# Nanobody design review: a NIPSNAP domain-containing protein

The target was a NIPSNAP domain-containing protein from a Deltaproteobacteria bacterium.

Target sequence: MIYFVHEFDRRLEVSDVQMIEIYRALAEGWEKAWPSNRLLGFFSRRYGLGPDPQYMAIWEMPNFAAFDEWRGQWDRVKDFMQKPEDDFHNAVVHERGRVVEKLFP

Starting nanobody, numbered sequentially rather than by an antibody scheme: QVQLVESGGGLVQAGGSLRLSCAASGFTSGIQIYHWYRQAPGKEREWVAAIDTETDETHYADSVKGRFTISRDNAKNTVYLQMNSLKPEDTAVYYCNVLHFVDDDEWERYWGQGTQVTVSA

Here is the predicted structure of the unmutated complex.
């Protein structure tokens, strides 16, 4: 199992409530497309220690393929993923991802 | 620093053709996946096409299949969108977008500033 951290900021015109609903739809689509992937949590930054990110999601995954729709999966999933993906990319800036190691349970 | 520069936009009559270019610079090693998006006036951005530079696999939105072709030139780090049989509905700002793998366990997404395509009746 690998752990994936998905980070981004919302655009100014997007409310916190809108961002939550957009990410919920995206996450539901990703879990449907890759049933072995699990969203462990979706977090917003509070009492900041500095700049970015405003939002962070943590995923548990078997491998890298699930975080990139292009890696041979798009034709299988686009009928239900295209709208959540478009909505997400219209809502966010500074999108990045990284794989992390779980050191403790 | 990563830079994406779109070019090739302009005014064209319906039925005409244009070729857009996305020139990329400043990437370190890694896998690049290029996308084209477009945004029509008063609408949100929508996905148009993609190419994986590792495998050359391509994908298209249903609205452009058979009319648009995405391709690349590795020697110039450039991706093209050949747009044929253009319709007024294709009028939009076209954006290049790259998913760049910085190393084995990190990626970043970058956007260009866009190029205007206007298709007149």
């Amino acid at each position: 199992m690998i752990y994936f951290v998905h980070e981004f900021d919302r655009r100014l015109e997007v409310s916190d409530v809108q961002m939550i609903e957009i990410y919920r739809a995206l996450a539901e689509g990703w879990e449907k497309a890759w049933p072995s992937n699990r969203l462990l949590g979706f977090f917003s930054r509070r009492y900041g220690l500095g700049p970015d990110p405003q939002y962070m999601a943590i995923w548990e995954m078997p491998n890298f393929a699930a975080f990139d729709e292009w890696r041979g999966q798009w034709d299988r999933v686009k009928d239900f993923m295209q709208k959540p993906e478009d909505d997400f990319h219209n809502a966010v800036v500074h999108e990045r991802g990284r794989v992390v190691e779980k050191l403790f349970p | 620093q990563v830079q994406l520069v779109e070019s090739g936009g302009g005014l064209v009559q319906a039925g005409g053709s244009l070729r857009l270019s996305c020139a990329a610079s400043g990437f370190t090693s890694g896998i690049q996946i290029y996308h084209w998006y477009r945004q029509a006036p008063g609408k949100e951005r929508e996905w148009v096409a993609a190419i994986d530079t590792e495998t050359d696999e391509t994908h298209y939105a249903d609205s452009v299949k058979g009319r648009f072709t995405i391709s690349r030139d590795n020697a110039k780090n450039t991706v093209y969108l050949q747009m044929n049989s253009l319709k007024p509905e294709d009028t939009a700002v076209y954006y290049c977008n790259v998913l760049h793998f910085v190393d084995d366990d990190e990626w970043e997404r970058y956007w260009g500033q866009g190029t205007q395509v206007t298709v007149s009746a």

All structures and binding effects described here, however plausible, were computed rather than measured.

## Design 1: Trp107Ser

Replacing Trp107 in the binder's CDR3 with serine was strongly disfavored by the calculation. The tryptophan had rested against target residues Phe4, His6, Glu95, Arg96 and Gly97, while its backbone hydrogen bonded to that of Gly97. With serine, the model found no reliable placement for the binder. A small polar side chain probably could not cover the strand surface that the indole ring had covered. The starting design remained the incumbent, the best so far.

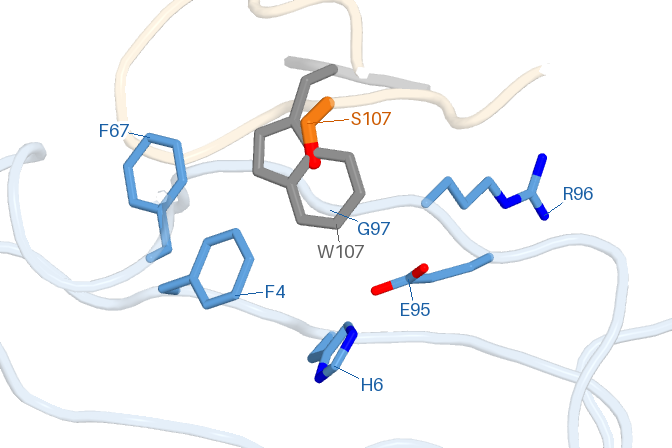
Trp107Ser laid onto the earlier pose, with the old side chain in gray, the new one in orange, and target residues including Phe4, His6 and Gly97 in blue. Here and below, any dashes link polar atoms that lie close in one sampled model; a bond that most other predictions lack is treated as absent in the text.

## Design 2: Leu99Phe

The CDR3 replacement Leu99Phe was predicted to be highly deleterious. The binder's Leu99 had made no persistent contact with the target, yet phenylalanine left the binding mode uncertain. Lost contacts could not explain this, although the larger ring may have disturbed the base of the loop. Leucine was kept.

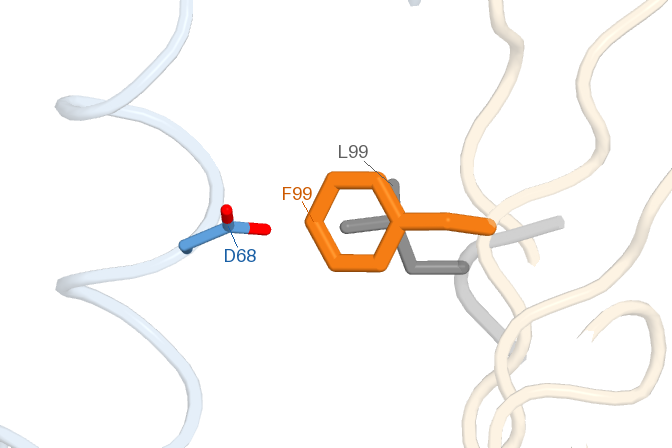
Leu99Phe, shown with target Asp68.

## Design 3: Phe101His

With Phe101His in CDR3, the nanobody was less likely to bind, by the model. Phe101 had only grazed target Arg71, and the histidine variant had no dependable pose. So faint a contact offered little explanation, but the polar imidazole may have suited this part of the loop less well than a hydrophobic ring. The incumbent stood.

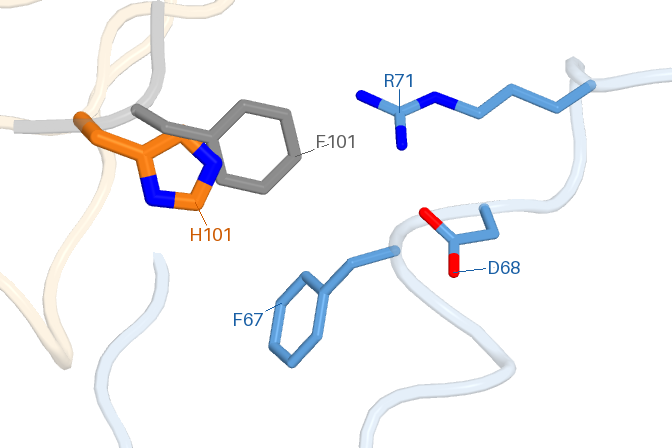
Phe101His, shown with target Phe67, Asp68 and Arg71.

## Design 4: Asp105Ile

Asp105Ile, further along CDR3, was predicted to be neutral. Aspartate had lain against target Val99 and shared a backbone hydrogen bond with it. Isoleucine preserved both interactions and also reached target Phe64. The added hydrophobic contact looked chemically suitable but brought no clear gain, so it was not carried forward.

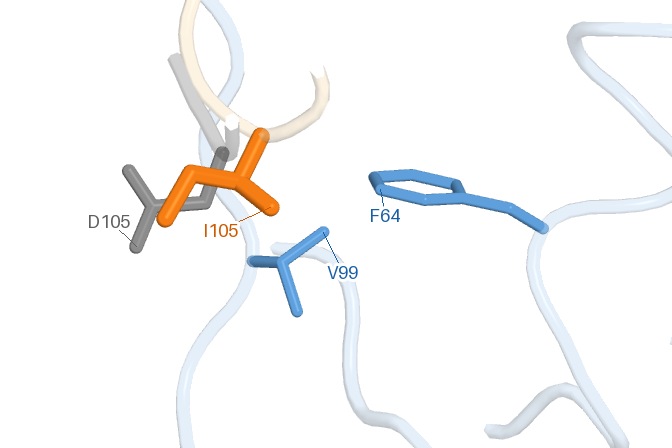
Asp105Ile beside target Phe64 and Val99.

## Design 5: Leu99Tyr

The design carrying Leu99Tyr was expected to be a weaker binder than the incumbent. The binder's leucine had no stable target contact to lose, and the tyrosine variant could not be placed with confidence. As with phenylalanine, a flat ring may have fitted poorly where a branched side chain supported CDR3. The replacement was dropped.

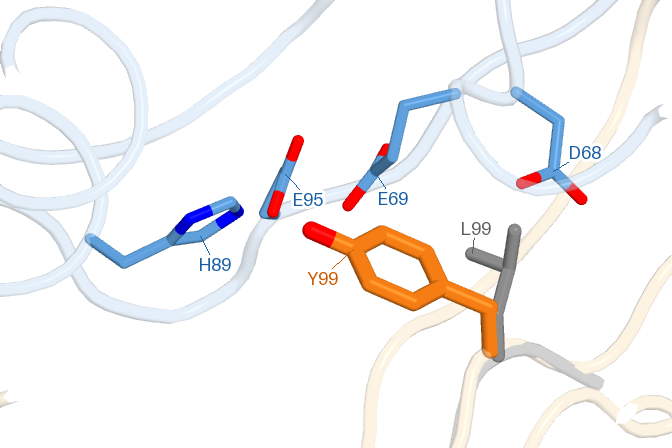
Leu99Tyr laid onto the earlier pose, with target Asp68, Glu69, His89 and Glu95.

## Design 6: Arg109His

Arg109His, near the end of CDR3, was computed to be very unfavorable. Arginine had leaned on target His89 and hydrogen bonded to it, and had held target Glu95 through both a salt bridge and a backbone hydrogen bond. No convincing complex emerged with histidine. Being shorter and mostly uncharged, it presumably could not reproduce arginine's reach or its pairing with the carboxylate. Arg109 stayed.

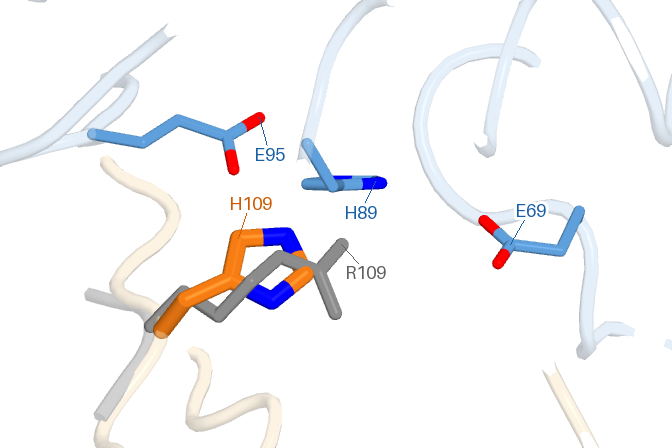
Arg109His laid onto the earlier pose, with target Glu69, His89 and Glu95.

## Design 7: Glu108Pro

The calculation heavily disfavored Glu108Pro in CDR3. Glutamate had contacted target Arg96, whereas the proline variant had no well-defined pose. Position 108 lay between binder Trp107 and Arg109, both of which paired with the target's backbone. Proline might have distorted that stretch, and the loss of a negative charge near Arg96 might also have mattered. The incumbent was retained.

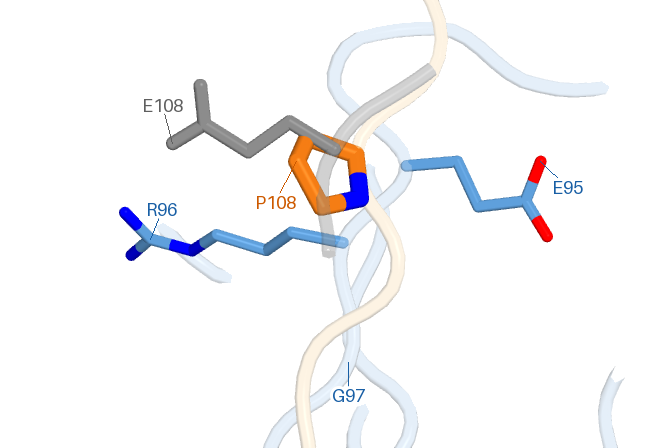
Glu108Pro laid onto the earlier pose, with target Glu95, Arg96 and Gly97.

## Design 8: Phe101Leu

Phe101Leu was neither favored nor disfavored by the calculation. The marginal contact with target Arg71 disappeared, and leucine formed no lasting one in its place. This suggested that the binder did not need an aromatic ring here. With nothing gained, Phe101 was kept.

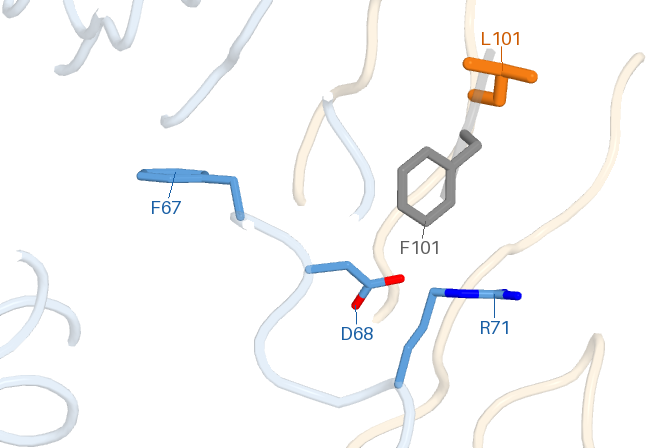
Phe101Leu, shown with target Phe67, Asp68 and Arg71.

## Design 9: Leu99His

Histidine in place of the binder's Leu99 was predicted to be deleterious. Once again, changing a residue with no sustained target contact left the complex poorly defined. Phenylalanine, tyrosine and histidine differed in polarity but all fared worse, which pointed tentatively to a need for leucine's shape within the nanobody. The incumbent was unchanged.

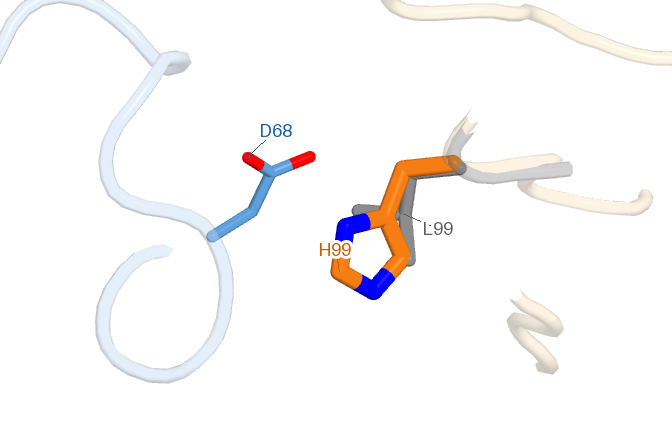
Leu99His laid onto the earlier pose, with target Asp68.

## Design 10: Phe101Ile

By the model, the Phe101Ile design was about as likely to bind as the incumbent. Isoleucine brushed target Phe67 and Arg71, where phenylalanine had brushed only Arg71. Since leucine and isoleucine were tolerated and histidine was not, hydrophobic character seemed to matter more here than exact shape. The replacement was not adopted.

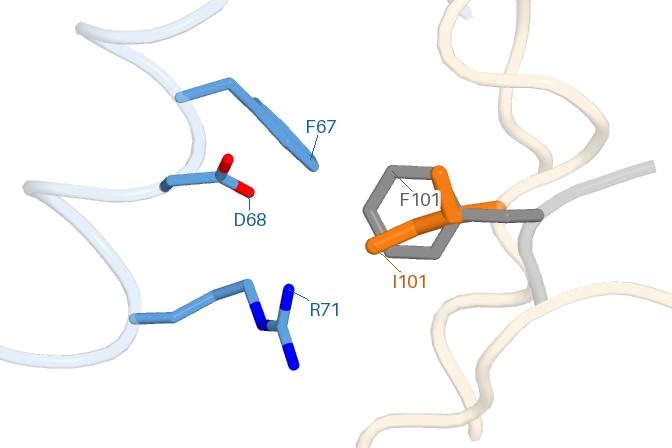
Phe101Ile, shown with target Phe67, Asp68 and Arg71.

## Design 11: Ile31Ala

Ile31Ala in CDR1 was predicted to be beneficial. Isoleucine had made only glancing contact with target Arg71, and alanine had no consistent target contact, so the contacts did not account for the gain. Trimming the side chain may have given neighboring residues room to settle. This design became the incumbent.

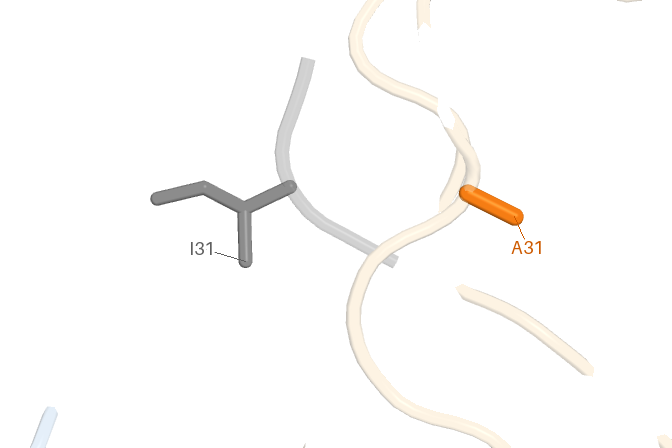
Ile31Ala, with the old binder laid onto the new pose and no target residue near enough to draw.

## Design 12: Asp105Pro

On the Ala31 background, Asp105Pro was computed to be unfavorable. In this incumbent, aspartate's contact had been its backbone hydrogen bond to target Val99. Proline sat against target Phe64 and Val99 but lost that bond, as might be expected of a residue with no amide hydrogen.

Elsewhere, binder Glu106 gained contact with target Val99 and a hydrogen bond to its backbone, and binder Glu108 gained a salt bridge to target Arg98. These additions apparently did not make up for the lost backbone pairing, and the replacement was discarded.

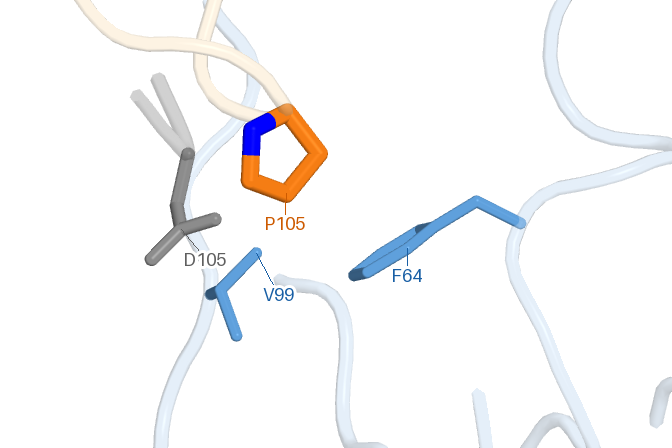
Asp105Pro beside target Phe64 and Val99, with the old binder laid onto the new pose.

## Design 13: Asp105Tyr

The calculation favored Asp105Tyr. Tyrosine kept the backbone hydrogen bond to target Val99 and added side-chain packing against Phe64 and Val99. Binder Trp111 also came into contact with target His89, while binder Asp52 stopped packing against target Arg71.

Isoleucine and proline had reached the same hydrophobic patch without benefit, so reaching it was evidently not enough. An aromatic ring beside Phe64, together with intact backbone pairing, was a plausible explanation, although isoleucine had been tested before Ile31Ala. Ile31Ala/Asp105Tyr became the incumbent.

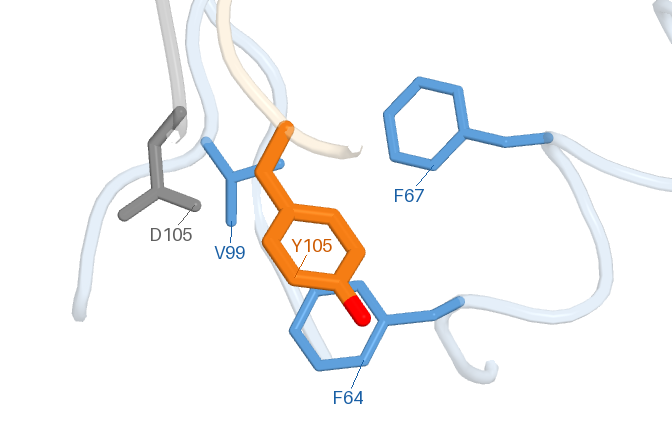
Asp105Tyr near target Phe64, Phe67 and Val99, with the old binder laid onto the new pose.

## Design 14: Asp52Asn

Asp52Asn in CDR2 was expected to give a weaker binder. Aspartate had formed a salt bridge with target Arg71, whereas asparagine made no enduring target contact. The side chains were similar in size, which made the lost charge the likeliest cause.

Hydrogen bonds from binder Tyr37 to target His89 and from the backbone of binder Trp47 to target Asp86 also vanished, as did a potentially repulsive approach of binder Asp62 to target Asp79. The effect may therefore have extended beyond the salt bridge. Asp52 was retained.

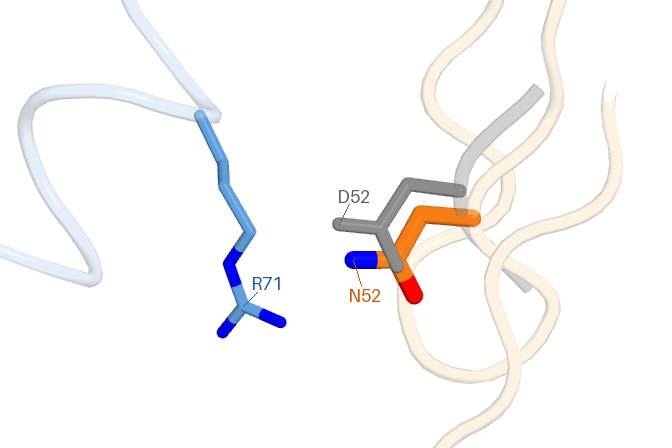
Asp52Asn, shown with target Arg71.

## Design 15: Glu106Tyr

Glu106Tyr in CDR3 made the nanobody more likely to bind, by the model. Glutamate had rested on target Arg98 alone, while tyrosine extended across Arg96, Gly97 and Arg98. A broad ring can lie along arginine side chains, and that coverage seemed to be worth more here than an opposite charge.

The gain came even though binder Trp47 lost its backbone hydrogen bond to target Asp86 and binder Trp111 lost contact with target His89. Ile31Ala/Asp105Tyr/Glu106Tyr was carried forward as the incumbent.

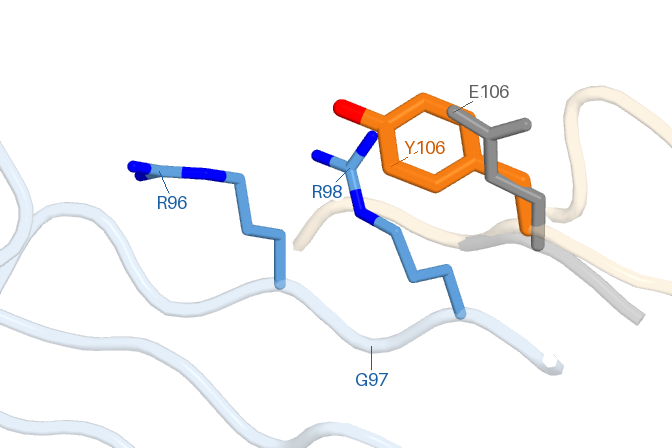
Glu106Tyr beside target Arg96, Gly97 and Arg98.

## Design 16: Glu108Tyr

Glu108Tyr was predicted to be strongly deleterious. In the incumbent, glutamate had only skimmed target Glu95 and Arg96, and tyrosine made fuller contact with Arg96, so the contacts alone did not explain the loss. Both tyrosine and proline had removed a negative charge near the target's arginines, which may have been useful even without a persistent salt bridge. Glu108 stayed.

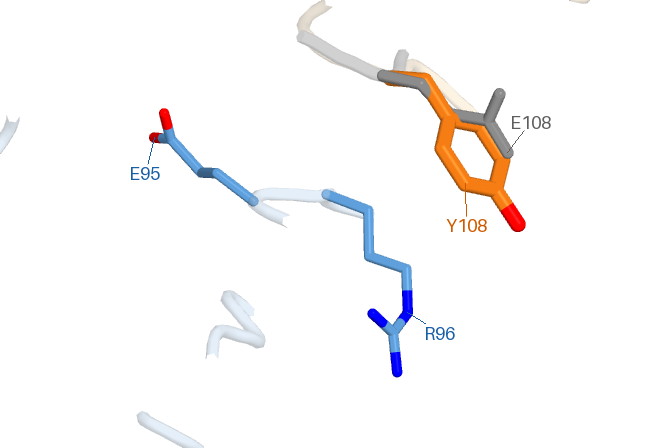
Glu108Tyr beside target Glu95 and Arg96.

## Design 17: Val102Pro

The CDR3 replacement Val102Pro was disfavored by the calculation. Neither residue engaged the target consistently, and the only new contact was between binder Glu108 and target Arg96. The cause was unclear, though proline may have restricted the loop's shape. The incumbent was kept.

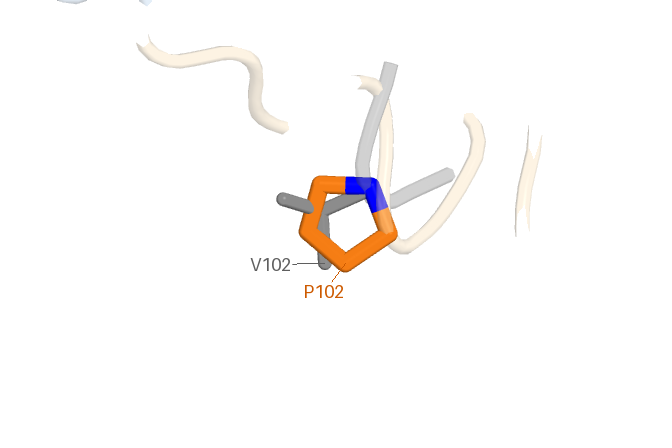
Val102Pro, with no target residue near enough to draw.

## Design 18: Trp107Phe

Trp107Phe was computed to be unfavorable. Phenylalanine preserved the backbone hydrogen bond to target Gly97 and the packing against Phe4, Glu95, Arg96 and Gly97. It lost target His6 and instead met target Phe67, which binder Phe101 now also contacted. Taken with the larger penalty for serine, this suggested that a smaller ring could do only part of the indole's job. Trp107 was retained.

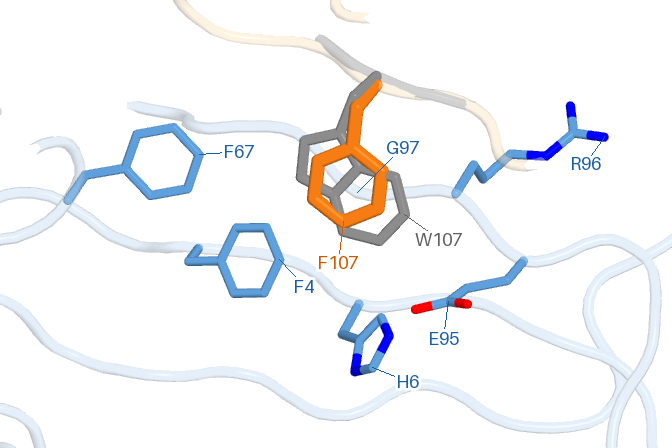
Trp107Phe among target residues including Phe4, His6, Phe67 and Gly97.

## The final design: Ile31Ala/Asp105Tyr/Glu106Tyr

The best design was Ile31Ala/Asp105Tyr/Glu106Tyr. It was expected to be a much stronger binder than the starting nanobody, although confidence in its predicted interface was only moderate.

Final sequence: QVQLVESGGGLVQAGGSLRLSCAASGFTSGAQIYHWYRQAPGKEREWVAAIDTETDETHYADSVKGRFTISRDNAKNTVYLQMNSLKPEDTAVYYCNVLHFVDDYYWERYWGQGTQVTVSA

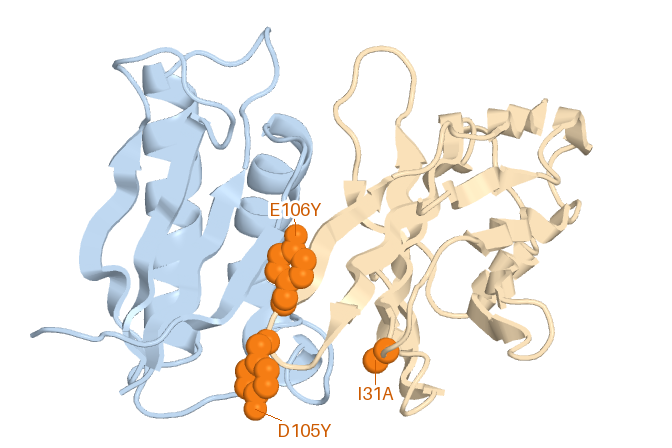
The whole final complex, with the target in pale blue, the binder in pale orange and the Ile31Ala/Asp105Tyr/Glu106Tyr side chains as orange spheres.

## What the predictions favored against this target

The predictions favored a CDR3 running along target residues 95 to 99, with binder positions 105, 107 and 109 pairing with the backbones of Val99, Gly97 and Glu95, respectively. The preferred side chains were tyrosine at 105 against target Phe64 and Val99, tyrosine at 106 across Arg96 to Arg98, tryptophan at 107 reaching Phe4 and His6, and arginine at 109 engaging His89 and Glu95. In CDR2, they favored a negative charge at 52, opposite target Arg71.

The modelled interface also placed binder Ile33, Glu57 and His59 on target Trp70, binder Trp47 and His59 on target Trp74, and binder Tyr37, Glu44 and Arg45 around target His89 and Asn90. Binder Glu54 and Asp62 formed salt bridges with target Arg71 and Lys78, respectively. None of these binder positions was varied, so their preferences remained unknown.

Binder positions with little direct contact mattered too. The calculation preferred alanine to isoleucine at 31, and favored keeping leucine at 99, a hydrophobic residue at 101, valine at 102 and glutamate at 108. It disfavored proline at 102, 105 and 108, aromatic rings at 99, histidine at 101 and 109, smaller residues at 107, tyrosine at 108 and asparagine at 52.